Biochemist: A leucine juts from a loop beside the target's sheet. What are the two proteins?

The target, a ubiquitin-like domain-containing protein from Pichiaceae: MVEITIRSLTGRSIPVEIDLQQRVSDLKEVVEVKEGIPPAQQRFLFTGRQLDDDKTLAECGVANGSDLHLVLSLRGGML

The starting minibinder: GPRYRIEYATIRAPLSDDDPEEREFTIPVLRDENTGPDELVDAELEYGEKVFAFPMLYSDFEKIRSGDPDAKRILRRYIRRIEANQ

This is the structural model for those sequences.
């Protein structure tokens, strides 16, 4: 388990503990529980790139102490 | 995939049609580095106790950021859409 920080565009910060072997889709479920945001509306950005649901956080290069941006988008939720 | 940037616009405007008191709004948008003025960007806005996400034309965002004479009217149009979707 590591701790990462989820930052909104408005600058709010949400600390999340997660296993880096979990997938981005699993992170979206954790955030749904914490914030009530459906996974289909969540987009995660790390190092300026959008993270793919099927990749593990480790595959995305996420590590302990990483900052991820959470962007809410109905356009991304249509899938 | 594409690289993204966060851009900000700050404006003073009324929150609602019924309240002339102006508030400061800071409107972040997420922009693809290749986004043109006729394309949509992902914007967020605090309204009441919640944060709302919505698409915004990049040209509309630029007008708000630059203080265009239409900036308050443009912002009010997006806020009305938020109000209508509640």
């Amino acid at each position: 388990m590591v701790e990462i920080t989820i930052r909104s565009l408005t600058g709010r910060s949400i600390p999340v503990e997660i296993d880096l072997q979990q997938r981005v889709s699993d992170l979206k479920e954790v955030v749904e529980v914490k914030e009530g945001i459906p996974p289909a509306q969540q987009r995660f950005l790390f190092t300026g790139r959008q993270l793919d649901d099927d990749k593990t956080l480790a595959e995305c290069g996420v590590a302990n102490g990483s900052d991820l941006h959470l962007v809410l988008s109905l356009r991304g939720g249509m899938l | 995939g594409p690289r993204y940037r966060i851009e900000y616009a700050t404006i003073r405007a009324p929150l609602s049609d019924d309240d002339p008191e102006e508030r400061e709004f800071t409107i972040p948008v997420l922009r693809d580095e290749n986004t043109g003025p006729d394309e949509l960007v992902d914007a967020e806005l605090e309204y009441g106790e919640k944060v709302f996400a919505f698409p915004m034309l990049y040209s509309d965002f630029e007008k708000i950021r630059s203080g265009d004479p239409d900036a308050k009217r443009i912002l009010r149009r997006y806020i009305r859409r938020i109000e209508a979707n509640q």

Structural biologist: The structures and outcomes all come from computation, not measurement. The starting binder has no reliable pose, so its contacts are unknown.

Biochemist: Evaluate leucine 40 to valine with aspartate 42 to threonine, on the binder's third strand.

Structural biologist: No discernible effect on predicted affinity. Thr42 rests against target Leu74, while Val40 finds no steady partner. The start remains the current lead.

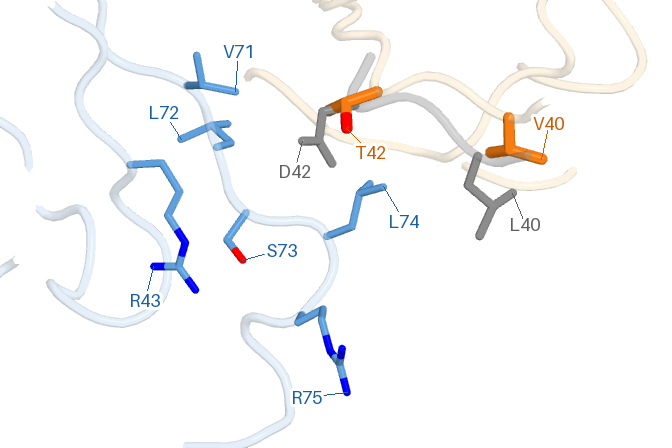
Substitutions to Val40 and Thr42 near target Arg43, Leu74 and Arg75, with old side chains gray, new ones orange and target residues blue. Dashes in these pictures mark polar contacts in a single prediction; the text counts only contacts that most of the models share.

Biochemist: What does tyrosine 4 to arginine, on the first strand, do?

Structural biologist: It impairs predicted binding. The pose stays uncertain, so contacts cannot explain why.

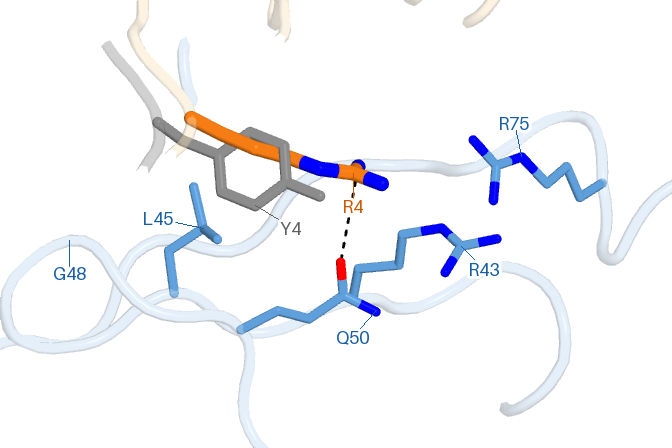
Tyrosine 4 to arginine, near target Arg43, Leu45 and Gln50.

Biochemist: Is proline 2 to valine, in the opening loop, with first-strand tyrosine 8 to glutamine, better or worse?

Structural biologist: Neither; modelled binding looks about equal, still without a settled pose.

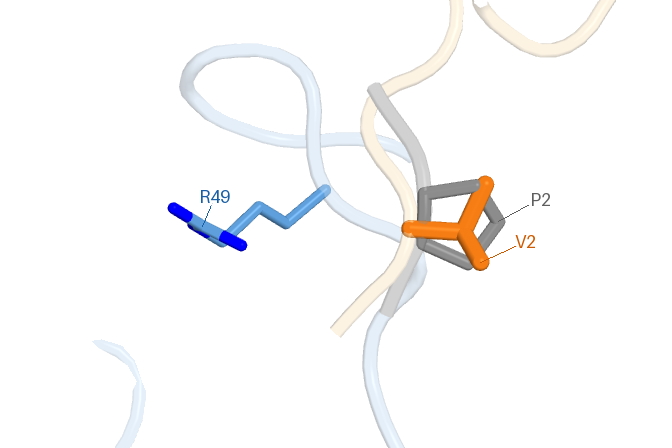
Proline 2 to valine, near target Arg49.

Biochemist: Does valine 51 to serine, on the fourth strand, weaken binding?

Structural biologist: No, it greatly strengthens predicted binding and becomes the current lead. A pose emerges, with Ser51 hydrogen-bonding to target Thr10. Its hydroxyl may help position the binder, which valine's hydrocarbon cannot do in the same way.

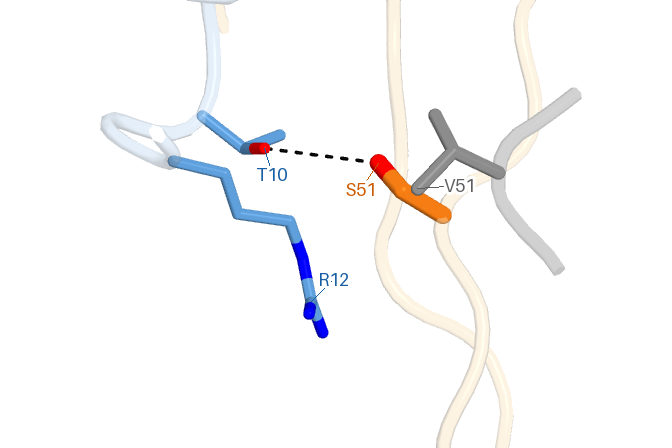
Valine 51 to serine, near target Thr10 and Arg12.

Biochemist: Binder Arg3, in the opening loop, hydrogen-bonds to target Thr47's backbone and lies against Arg49 despite their like charges. Second-strand Pro28 touches target Leu9 and Thr10. What would you expect from arginine 3 to serine with proline 28 to valine?

Structural biologist: Probably much weaker binding. The pose becomes unreliable. Serine may be too short to reach Thr47, though either substitution could be responsible.

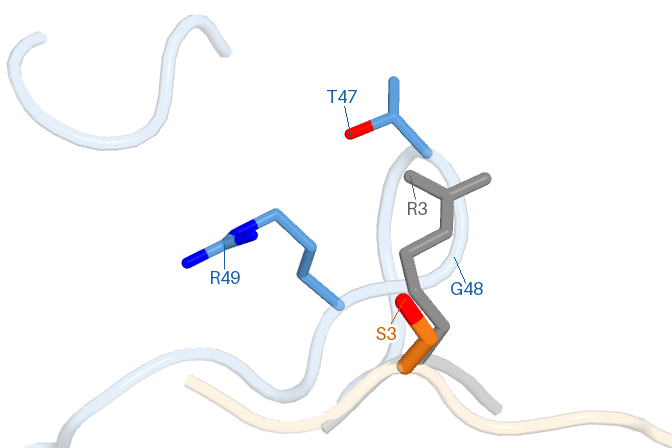
Arginine 3 to serine, near target Thr47, Gly48 and Arg49.

Biochemist: Binder Asp42 forms salt bridges with target Arg43 and Arg75 and touches Val71 and Ser73. Evaluate aspartate 42 to methionine with proline 28 to tyrosine.

Structural biologist: Predicted affinity falls sharply, and no clear placement survives. Methionine cannot pair with arginines, and tyrosine may crowd the Leu9 loop.

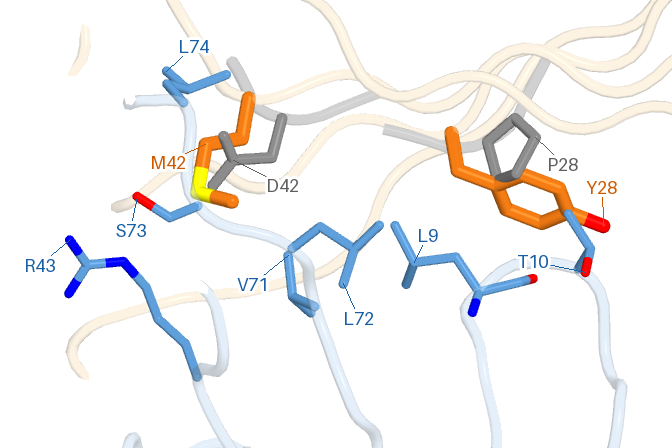
Substitutions to Met42 and Tyr28, near target Leu9, Thr10 and Arg43.

Biochemist: Binder Leu40 touches target Arg75 and makes a backbone hydrogen bond to it; third-strand Glu44 lies against target Leu9. Explain what leucine 40 to serine with glutamate 44 to asparagine does.

Structural biologist: It badly impairs modelled binding and unsettles the pose. Both side chains shorten, plausibly sacrificing packing.

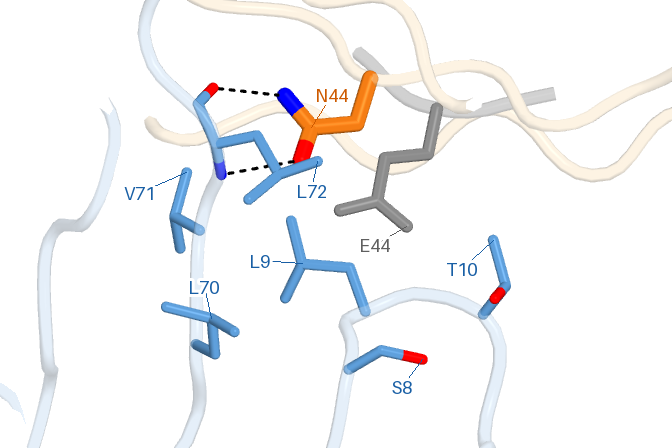
Glutamate 44 to asparagine, near target Ser8, Leu9 and Val71.

Biochemist: Fourth-strand Ala53 touches target Leu72. Is alanine 53 to proline better or worse?

Structural biologist: Neither, by prediction, so the current lead stays. Proline reaches target Leu74 as well, but binder Arg3 loses its hydrogen bond to Thr47, perhaps cancelling the gain.

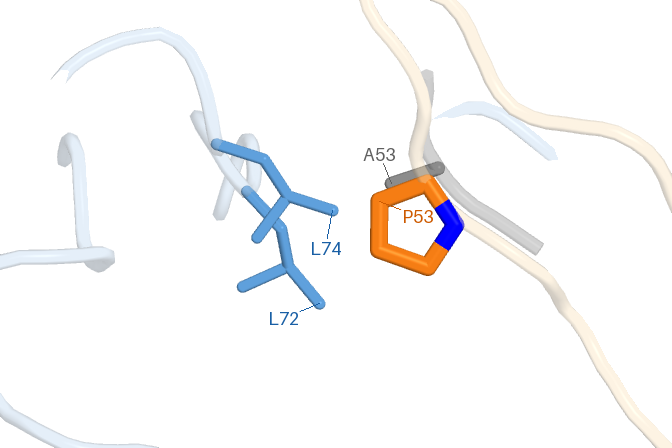
Alanine 53 to proline, near target Leu72 and Leu74.

Biochemist: Like its neighbor Leu40, binder Val41 meets target Arg75, though only faintly. Does leucine 40 to glutamate with valine 41 to glutamate weaken binding?

Structural biologist: Yes, severely in the prediction, leaving no dependable pose. A nearby arginine does not guarantee a salt bridge, and adding acids beside Asp42 may destabilize the strand.

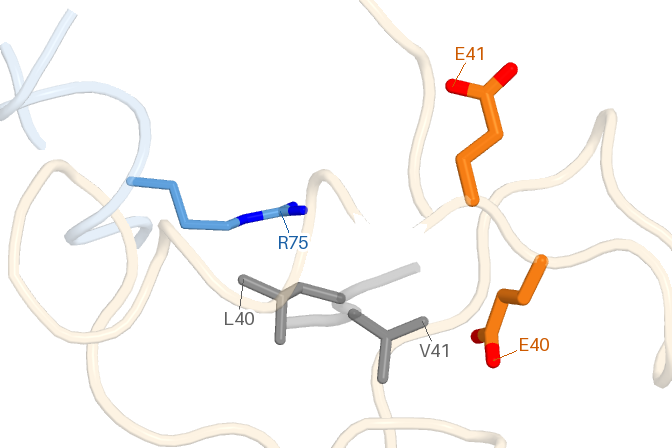
Substitutions to Glu40 and Glu41 near target Arg75, overlaid on the earlier pose.

Biochemist: Binder Gly1 makes a backbone hydrogen bond to target Arg49. What would you expect from glycine 1 to serine?

Structural biologist: Probably no change in binding, and it is not kept. Serine retains that bond and also engages Arg49 through its side chain, perhaps worth little at a flexible chain end.

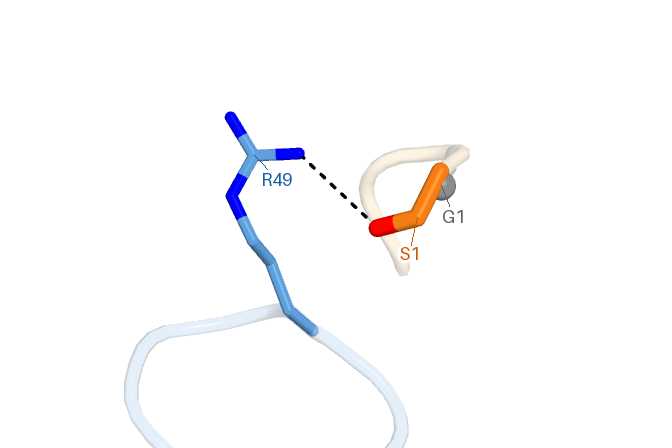
Glycine 1 to serine, near target Arg49.

Biochemist: Evaluate glutamate 44 to phenylalanine with alanine 53 to isoleucine, at the contacts with target Leu9 and Leu72.

Structural biologist: Computed affinity drops steeply and the placement becomes uncertain. Hydrophobic groups suit leucines in principle, but one or both may be too bulky here.

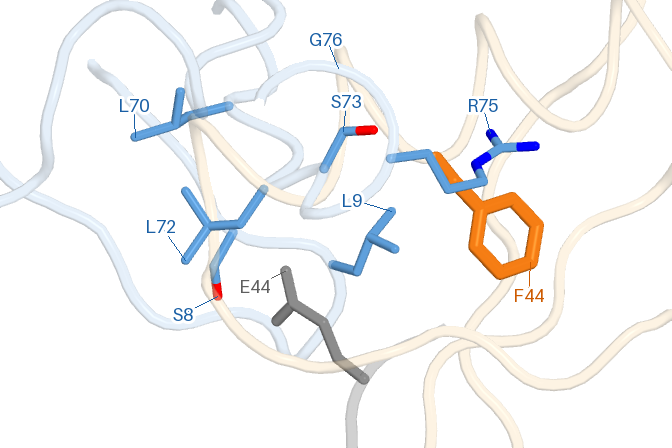
Glutamate 44 to phenylalanine near target Leu9 and Leu72, overlaid on the earlier pose.

Biochemist: Binder Pro28 rests on target Leu9 and Thr10, while Arg81, in the second helix, has no steady partner. What does proline 28 to glycine with arginine 81 to leucine do?

Structural biologist: It enhances predicted binding, giving a new current lead. Gly28 only grazes that loop, and Leu81 stays out of steady contact. Binder Tyr8 and Thr26 now touch Thr10, and Arg3 touches Gly48, while Leu40 releases Arg75 and Asp42 leaves Ser73. Removing the ring may let the binder settle differently, but neither substitution is tested alone.

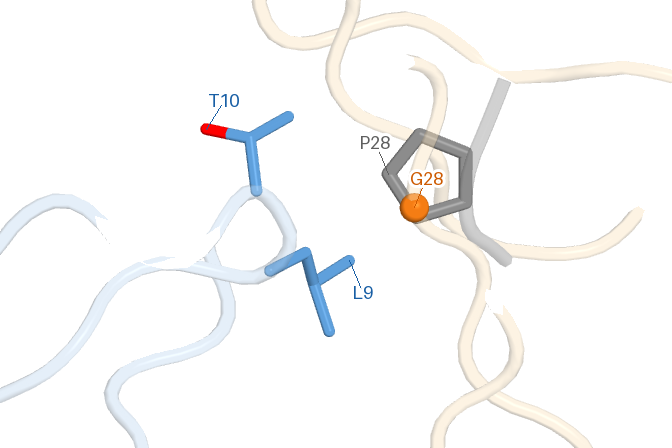
Proline 28 to glycine, near target Leu9 and Thr10.

Biochemist: With binder Tyr8 on target Thr10 and Glu44 on Leu9, is tyrosine 8 to isoleucine with glutamate 44 to tyrosine better or worse?

Structural biologist: Predicted to be far worse, without a trustworthy pose. Asparagine, phenylalanine and tyrosine at 44 all accompany large losses, suggesting glutamate fits particularly well, though each comes with another substitution.

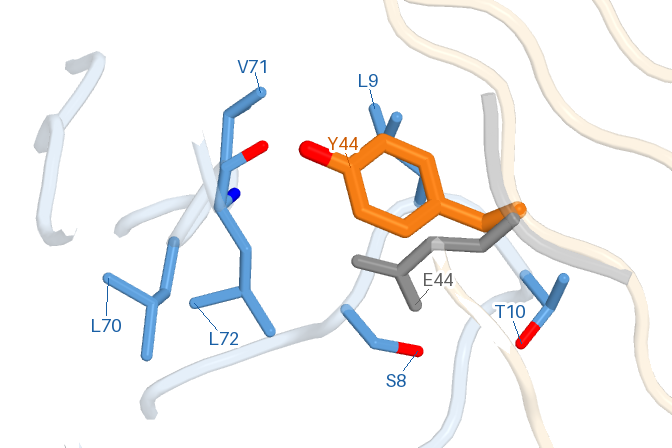
Glutamate 44 to tyrosine near target Leu9 and Val71, overlaid on the earlier pose.

Biochemist: Binder Asp42 now pairs with target Arg43 and touches Val71; third-strand Leu45 brushes target Thr10. Does aspartate 42 to methionine with leucine 45 to phenylalanine weaken binding?

Structural biologist: Yes, substantially in the model. Met42 lies against Leu74 instead, Phe45 has no steady contact, and binder Arg3 leaves Gly48. Both pairs containing Met42 fare poorly, which suggests the salt bridge matters in this pose.

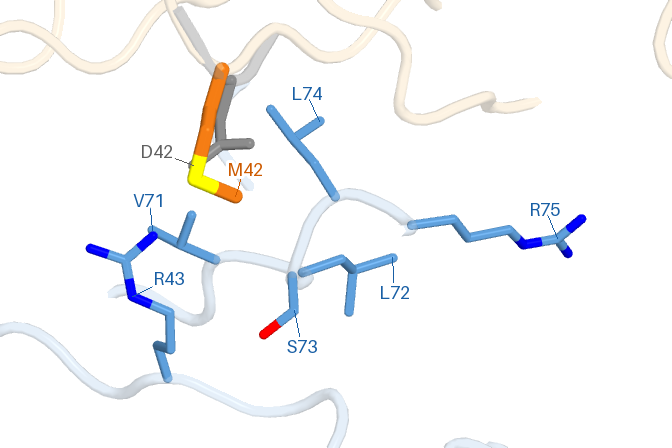
Aspartate 42 to methionine, near target Arg43, Val71 and Leu74.

Biochemist: First-strand Ile6 touches target Leu9 and His69, and Tyr8 touches Thr10. What would you expect from isoleucine 6 to valine with tyrosine 8 to glutamine?

Structural biologist: Probably stronger binding; this becomes the current lead. Val6 keeps isoleucine's partners, and Gln8 hydrogen-bonds to Leu9's backbone. That bond may help, though valine could contribute. The earlier pair containing Gln8 makes no difference, perhaps because that binder lacks a settled pose.

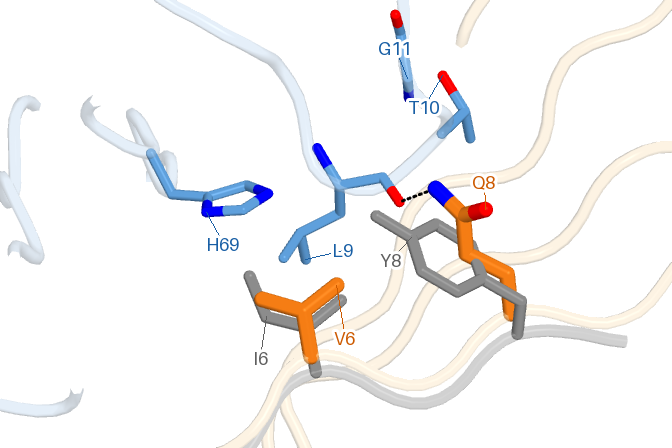
Substitutions to Val6 and Gln8, near target Leu9, Thr10 and His69.

Biochemist: Evaluate alanine 53 to lysine, at the contact with target Leu72.

Structural biologist: Predicted affinity decreases greatly. Lys53 still touches Leu72, but binder Asp42 loses contact with Val71. Since compact, nonpolar proline is tolerated, a long, charged side chain probably suits this hydrophobic spot poorly.

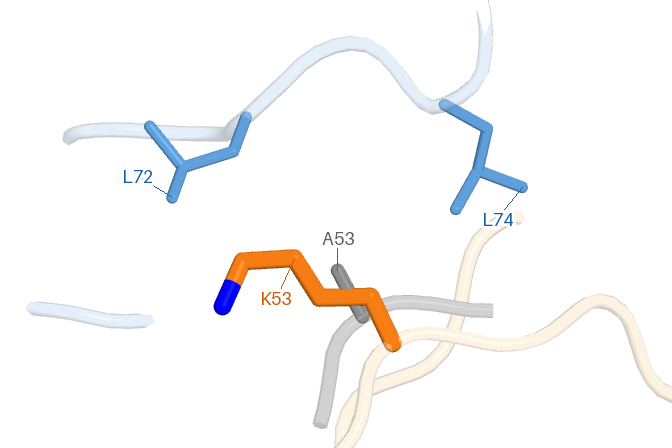
Alanine 53 to lysine, near target Leu72 and Leu74.

Biochemist: Which design comes out best?

Structural biologist: The one carrying Val6, Gln8, Gly28, Ser51 and Leu81, with a confident interface and far better predicted binding than the start.

Its sequence: GPRYRVEQATIRAPLSDDDPEEREFTIGVLRDENTGPDELVDAELEYGEKSFAFPMLYSDFEKIRSGDPDAKRILRRYIRLIEANQ

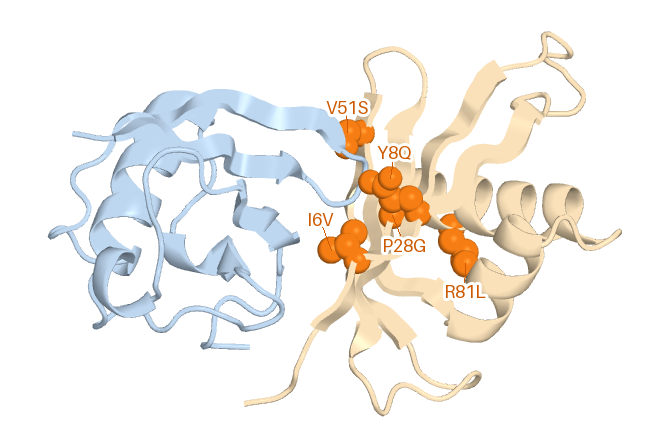
The final complex, target pale blue and binder pale orange, with side chains differing from the start as orange spheres.

Biochemist: What does this target want from a binder?

Structural biologist: The predictions favor nonpolar packing bordered by well-placed polar groups. Binder Val6, Leu30 and Glu44 surround target Leu9, with Gln8 bonding to its backbone. Binder Tyr4 and Leu30 cover target Leu45, and compact Ala53 meets Leu72. The binder's first residues hold the target's loop from Thr47 to Arg49, largely through hydrogen bonds involving backbone.

Acids suit binder positions 42 and 46, pairing with target Arg43 and Arg12. Serine is favored at 51, although its Thr10 bond is not among the final contacts. The predictions discourage lysine at 53 and, less certainly because the substitutions are paired, bulk at 28, aromatics at 44, acids at 40 and 41, and giving up Arg3 or Asp42.